Scientist: The target is the C-terminal domain of Spo0A, the sporulation regulator of Bacillota: MDKLEGLLFRFGIYRCQEGYDCILAAMELVEEDETLLKRLIGGLYPAAAARCGNTRTSVERNIRTSIAKAWDANPGYFSKIAHRSITQPPTAGDFLCMLHEYLREQKARK

The starting design is an 82-residue minibinder: LKFLESITPEQRAEARRRYERMVRRAERDGFNLGQKHAQAIEIIDDVLGDAAADELHREANREPSEEAVQQKIIETLERVVA

Backbone model:
């Protein structure tokens, strides 16, 4: 979680944004069970909503809003973290996948 | 911010060079506050390293609004290069 918070900071996603706690809750669950990345509507978002005190639709919306702000500030950082060309703002699901893969890479390169 | 006390002359010179380039690009391309602050984070991270960026993260993330966070980050880079 400490590495995730530092990564969100570098994306320009801050504690004052509604999406911050939503992303933390979602990524906590993904660390427990990464197959949730394949079951967003029926799995990950309802579970994250329960964990952070939001509704299922609010979780996706709040994450999407944070992504839009990060994209406006520095779209090139998405390509840097993904290690590939990202030419449009990712969906909330794709962003969470991107975070998960990056954090897994950081653990492996240690 | 403790890292401000330990900036080497070499780090300051590199940060200043990148800052000046960023300013020219921001004027040319019409950067907004969010875009400027993102550049400031990259400069601090790249030139001063992870520990300085993490310290800035913890300090700036105490601000009550997004605009205040962004302003704090930009002001911090300006102090680095002053």
């Amino acid at each position: 979680m400490d590495k995730l918070e530092g990564l969100l900071f570098r994306f320009g996603i801050y504690r004052c944004q509604e999406g911050y706690d939503c992303i933390l809750a979602a990524m906590e669950l993904v660390e427990e069970d990464e197959t949730l990345l394949k079951r967003l509507i029926g799995g990950l978002y309802p579970a994250a909503a329960a964990r952070c005190g939001n509704t299922r639709t609010s979780v996706e919306r709040n994450i999407r809003t944070s992504i839009a702000k990060a994209w406006d500030a520095n779209p090139g950082y998405f390509s840097k973290i993904a290690h590939r060309s990202i030419t449009q703002p990712p969906t909330a699901g794709d962003f969470l996948c991107m975070l998960h893969e990056y954090l897994r890479e950081q653990k492996a390169r240690k | 911010l403790k890292f401000l006390e330990s900036i080497t002359p070499e780090q300051r010179a590199e940060a200043r060079r990148r800052y000046e380039r960023m300013v020219r690009r921001a004027e040319r391309d019409g950067f907004n506050l969010g875009q400027k602050h993102a550049q400031a984070i990259e400069i601090i991270d790249d030139v001063l390293g992870d520990a300085a960026a993490d310290e800035l993260h913890r300090e700036a993330n105490r601000e009550p609004s997004e605009e205040a966070v962004q302003q704090k980050i930009i002001e911090t880079l300006e102090r680095v290069v002053a």

How does it sit?

Colleague: Every structure and binding effect here is computed, not measured. The binder uses helices 2, 3 and 4. Its I41, L56, H57 and I73 gather around target F9, while its H37, V69 and I73 meet target Y14. Binder D45, D50 and D54 form salt bridges with target R10, and binder Q35 and A38 rest on target A73.

Scientist: If the first round puts E42N+D54N in the binder, what should we anticipate?

Colleague: A decline in predicted binding. Binder 42 loses its hydrogen bond to target N74, and 54 trades its salt bridge with target R10 for a hydrogen bond. Removing the acids may weaken attraction, though neither mutation can be singled out. The start remains the parent sequence.

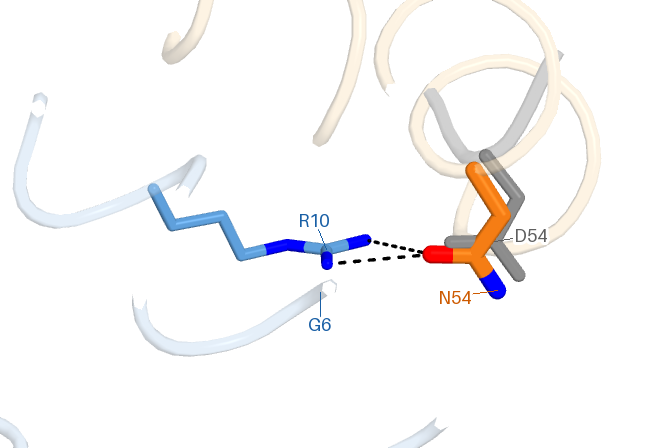
D54N near target G6 and R10, with the old side chain gray, the new one orange and target residues blue. Here and below, any dashes link polar atoms that lie close in one sampled model; the text follows the consensus of the predictions, so the two can differ.

Scientist: What does D45Y+S65N do to the strength of the complex?

Colleague: Nothing notable is predicted. Binder Y45 lies against target F9 and R10, but the salt bridges from 45, D50 and D54 to that arginine disappear. Aromatic packing may compensate. Position 65 still only grazes target C16.

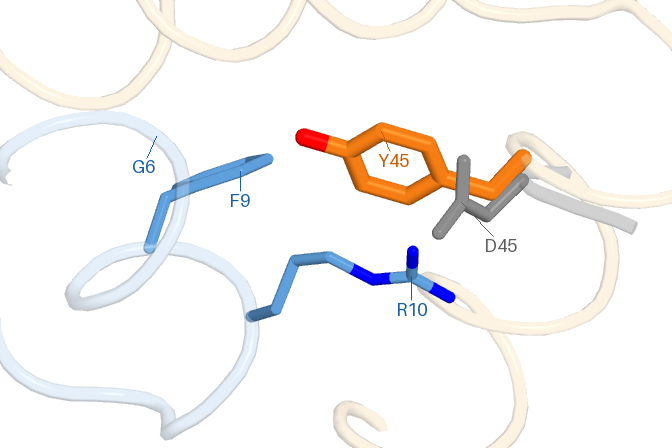
D45Y near target G6, F9 and R10.

Scientist: Which way does P64F+S65D shift affinity?

Colleague: Neither way, in the prediction. Both binder loop positions just brush target C16 before and after, so their chemistry probably matters little.

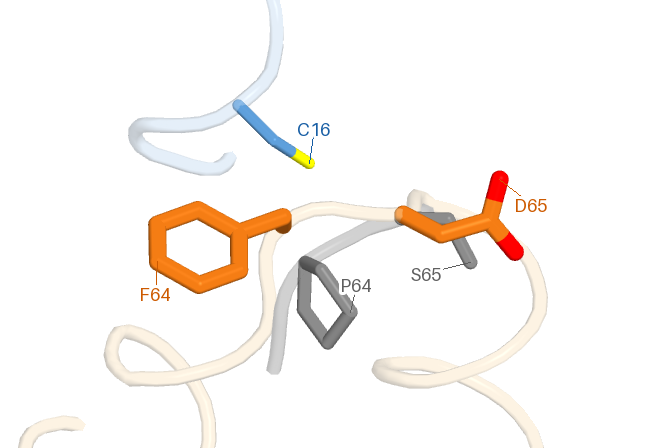
P64F+S65D near target C16.

Scientist: Does G34D+I41D make a better binder?

Colleague: No, a far worse one by prediction. Binder I41 lay against target F9 and R10, whereas D41 holds no lasting contact. D34 meets target A73, but the binder shifts, and its Q35, H37 and A38 lose their packing. A charge probably suits the hydrophobic spot at 41 poorly.

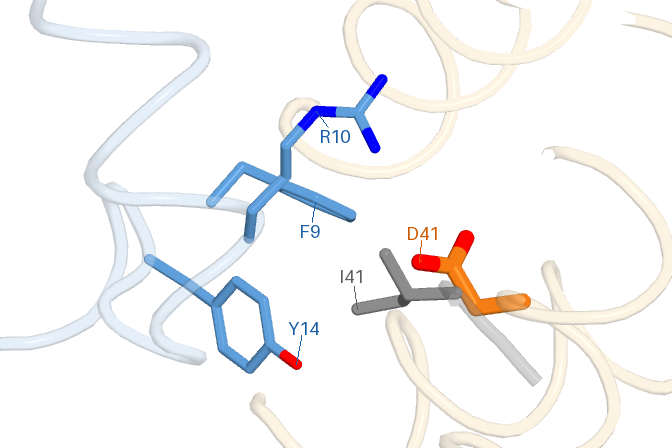
I41D near target F9, R10 and Y14.

Scientist: Is binding impaired by R62Q+S65N?

Colleague: No, it's predicted to be preserved. Binder 62 has no stable contact either way, and 65 stays at the fringe of target C16. Binder E42 loses its hydrogen bond to target N74, so that bond looks dispensable.

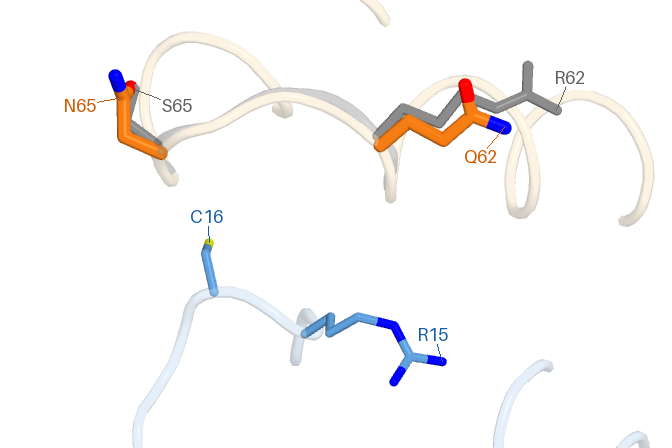
R62Q+S65N near target R15 and C16.

Scientist: Is H57L+V69Y bad news for binding?

Colleague: It's neutral news, as modelled. Binder L57 keeps target F9 but lets go of E5, and Y69 reaches F9 as well as Y14. Binder H37 loses its hold on Y14, so gains and losses may cancel.

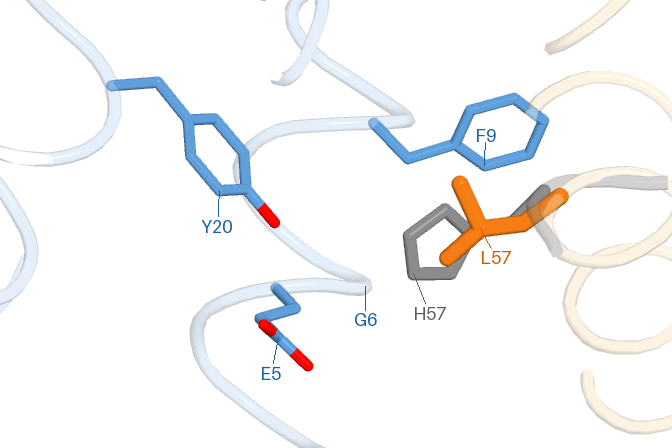
H57L near target E5, G6, F9 and Y20.

Scientist: What would you anticipate from I41Q+N61E?

Colleague: A large predicted decline. Binder Q41 keeps target F9 but loses R10, and binder L56 comes off F9. At 61, a hydrogen bond to the backbone of target R15 becomes a salt bridge with that residue. That pairing looks reasonable, so I suspect the polar replacement of isoleucine.

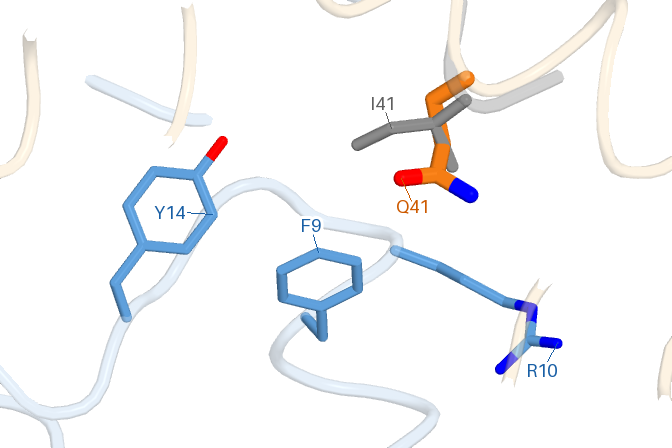
I41Q near target F9, R10 and Y14.

Scientist: What does Q70L+I73V do to the complex?

Colleague: It's expected to weaken it. Binder L70 now leans on target Y14, but the shorter V73 loses Y14 and keeps only F9. Binder I41 and D50 also lose their contacts with target R10. Trimming the isoleucine may unsettle the surrounding packing.

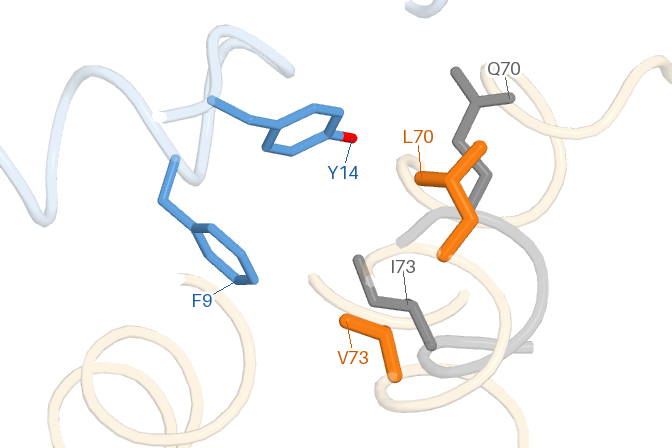
Q70L+I73V near target F9 and Y14.

Scientist: Where does I41Y+A53D move affinity?

Colleague: Sharply downward, the prediction says. Binder Y41 still touches target F9 and R10. D53 makes a salt bridge with R10, which alanine only skimmed, but binder D50 loses its own and D45 no longer packs there. The larger side chains may crowd this patch.

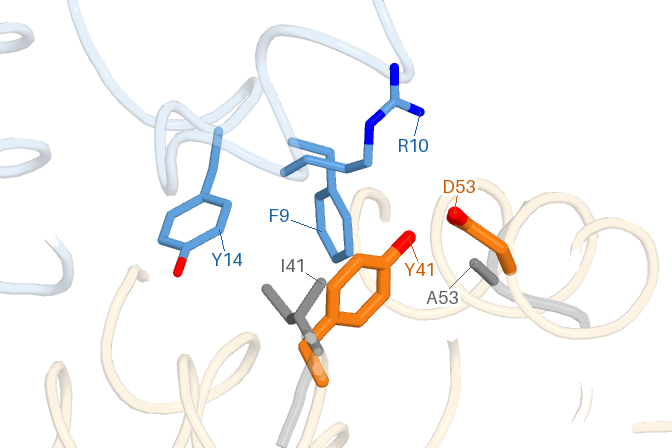
I41Y+A53D near target F9, R10 and Y14.

Scientist: Does R62K+V69I improve the binder?

Colleague: Yes, predicted binding improves, and this becomes the parent sequence. Binder 62 still makes no lasting contact, while I69 sits on target Y14 as valine did, perhaps more snugly with its extra carbon. Elsewhere, binder E42 and D46 gain salt bridges to target K80, and Q35 bonds to the backbone of target D72, although N61 loses its bond to target R15. Neither mutation can take the credit alone.

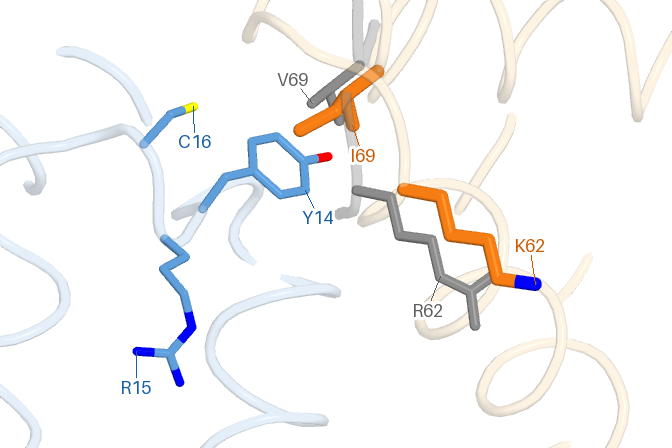
R62K+V69I near target Y14, R15 and C16.

Scientist: Does I41D+H57K impair binding?

Colleague: Yes, severely, as computed. Binder D41 keeps contact with target F9 and R10, and K57 swaps target E5 for M1 while holding F9. But the binder moves, and its A38 leaves target A73. Aspartate at 41 again accompanies a displaced pose, making it the likelier cause.

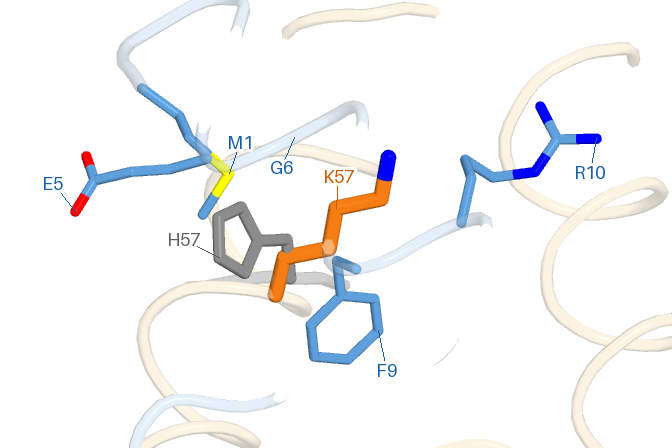
H57K near target M1, E5, G6, F9 and R10.

Scientist: Is A38Y+A53L bad news?

Colleague: Yes, predicted binding suffers badly. Binder Y38 leaves target A73 for N74 and Y77, and L53 presses on target F9 and R10. Binder I41 loses both of those residues, so the added bulk may prop helix 2 away.

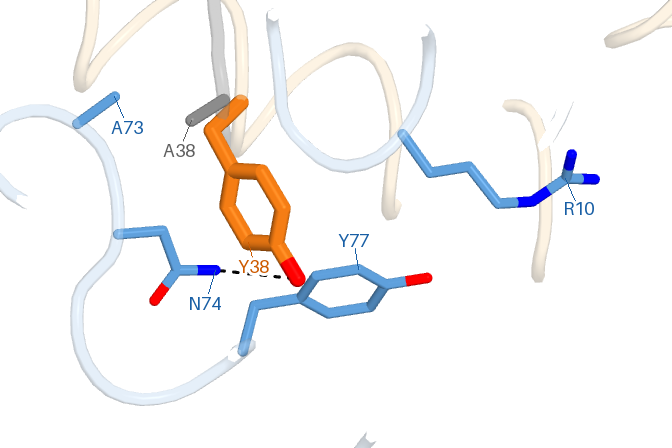
A38Y near target R10, A73, N74 and Y77.

Scientist: What outcome do you expect with Q35M+I41W?

Colleague: A steep decline in modelled binding. Binder Q35 held target D72 and A73, and I41 held F9 and R10, but now the complex can't be placed reliably. Tryptophan may be too large, though there are no trustworthy new contacts to check that against.

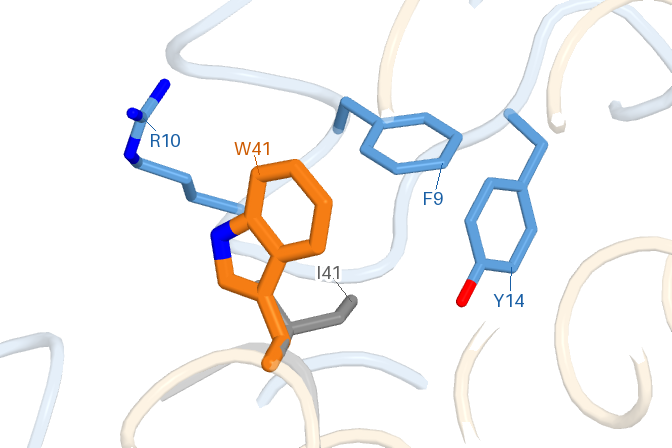
I41W near target F9, R10 and Y14.

Scientist: How does A38M+Q39F affect the strength of the complex?

Colleague: It's predicted to weaken it greatly. Binder M38 adds target F11 and N74 to its A73 contact, while F39 finds no stable partner where glutamine grazed N74. The salt bridges to target K80 vanish. As with tyrosine, 38 may lack room for a large residue.

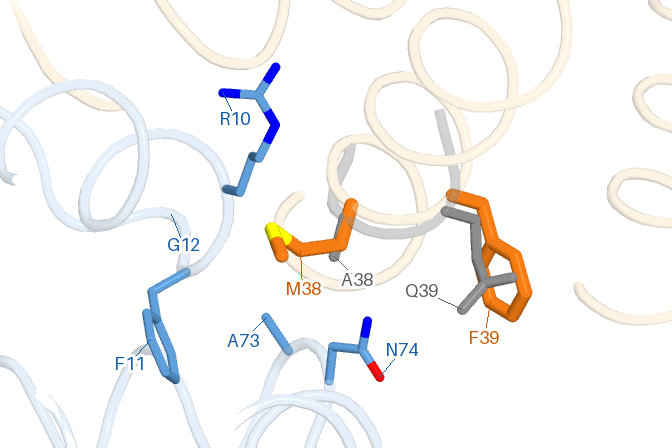
A38M+Q39F near target R10, F11, G12, A73 and N74.

Scientist: In which direction does Q39N+A53Y shift affinity?

Colleague: Far downward, by prediction. Binder 39 stays marginal. Y53 packs against target G6, F9 and R10 and hydrogen-bonds to the backbone there, but binder D54 loses R10 and L56 loses F9. The ring seems to win contacts at its neighbours' expense.

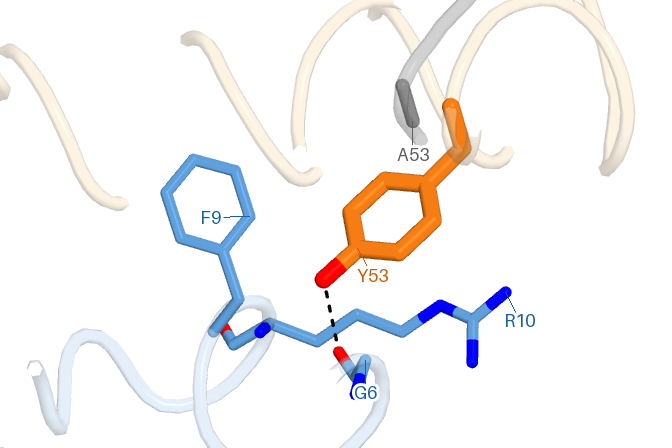
A53Y near target G6, F9 and R10.

Scientist: Does G34A+N61E give a better binder?

Colleague: Yes, by prediction, and it becomes the parent sequence. Binder 61 goes from brushing target Y14 to a salt bridge with R15. A34 is as peripheral to target A73 as glycine was, but may steady helix 2. N61E also appeared in the large drop with I41Q, which points further toward position 41 there.

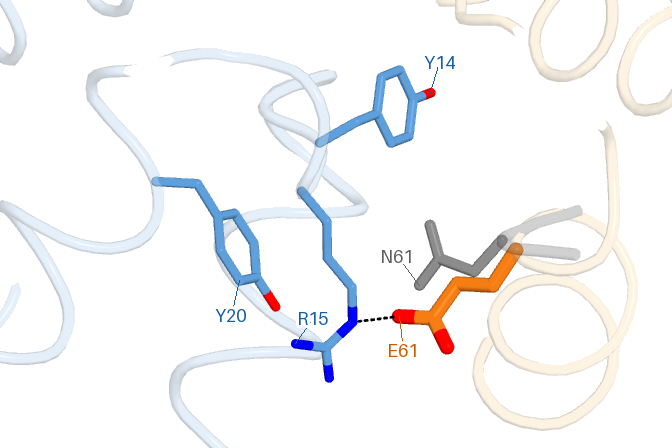
N61E near target Y14, R15 and Y20.

Scientist: Is binding impaired by H37F+H57A?

Colleague: No, it's expected to hold about level. Binder F37 gives up the hydrogen bond to target Y14 but lies against F9, G12 and Y14, perhaps an even trade. A57 loses target E5 and keeps F9, as leucine did.

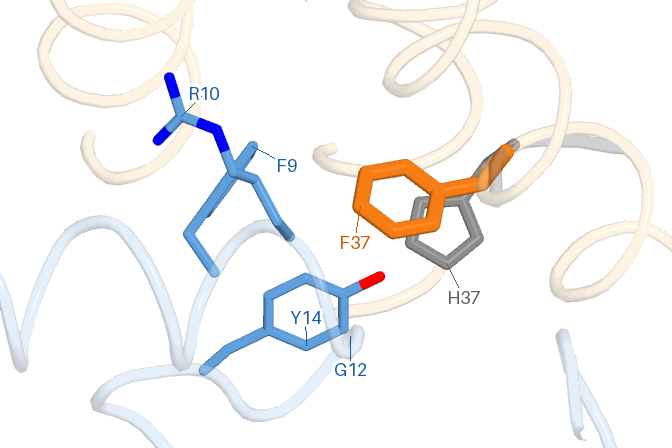
H37F near target F9, R10, G12 and Y14.

Scientist: Is A53V+H57A bad news for binding?

Colleague: No, the prediction is neutral. Binder V53 sits closer against target F9 and R10 than alanine did, while D54 loses its salt bridge, and A57 again keeps only F9. Valine may be small enough to fit, at least beside a smaller 57. The parent sequence stays.

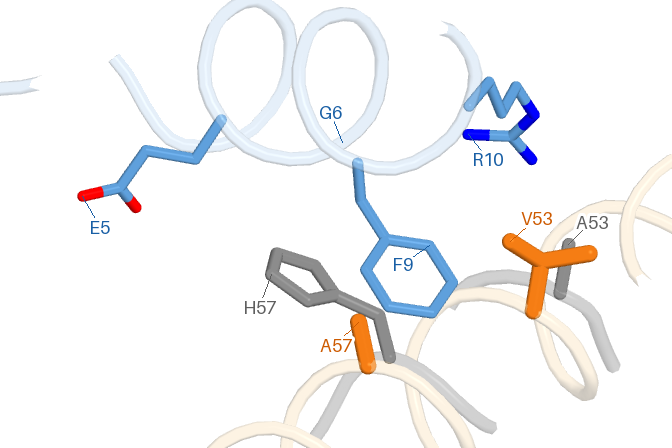
A53V+H57A near target E5, G6, F9 and R10.

Scientist: Which design comes out best overall?

Colleague: The one carrying G34A+N61E+R62K+V69I. It is predicted to bind far better than the start, with a confidently modelled interface: LKFLESITPEQRAEARRRYERMVRRAERDGFNLAQKHAQAIEIIDDVLGDAAADELHREAEKEPSEEAIQQKIIETLERVVA

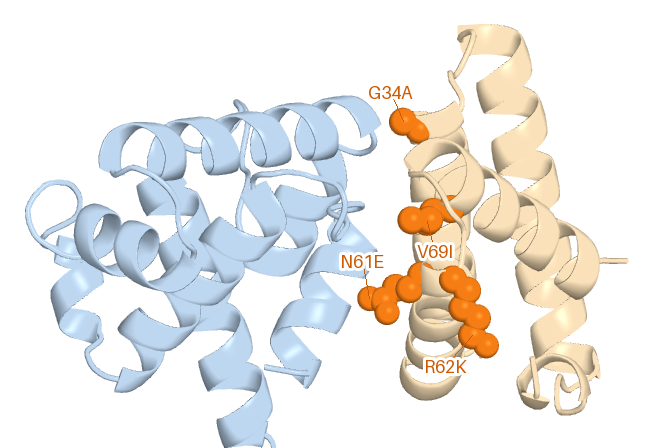
The final complex, with the target pale blue, the binder pale orange and side chains that differ from the start as orange spheres.

Scientist: So what does this target want from a binder?

Colleague: The predictions favor close hydrophobic packing on target F9 and Y14, from binder I41, L56, I69 and I73, with histidine or phenylalanine at 37. Around that core they favor acids facing the target's basic residues: binder D45, D50 and D54 for R10, E42 and D46 for K80, E61 for R15, and E66 for K69. Not every salt bridge appears essential, and binder 57, 62, 64 and 65 look tolerant.

They also favor keeping isoleucine at 41, alanine at 38 and a small nonpolar residue at 53. Avoid charged, polar or aromatic replacements at 41, and bulk at 38 or 53, even when it adds contacts. Mutations always came in pairs, so these preferences are inferences, and the one for I41 has the most support.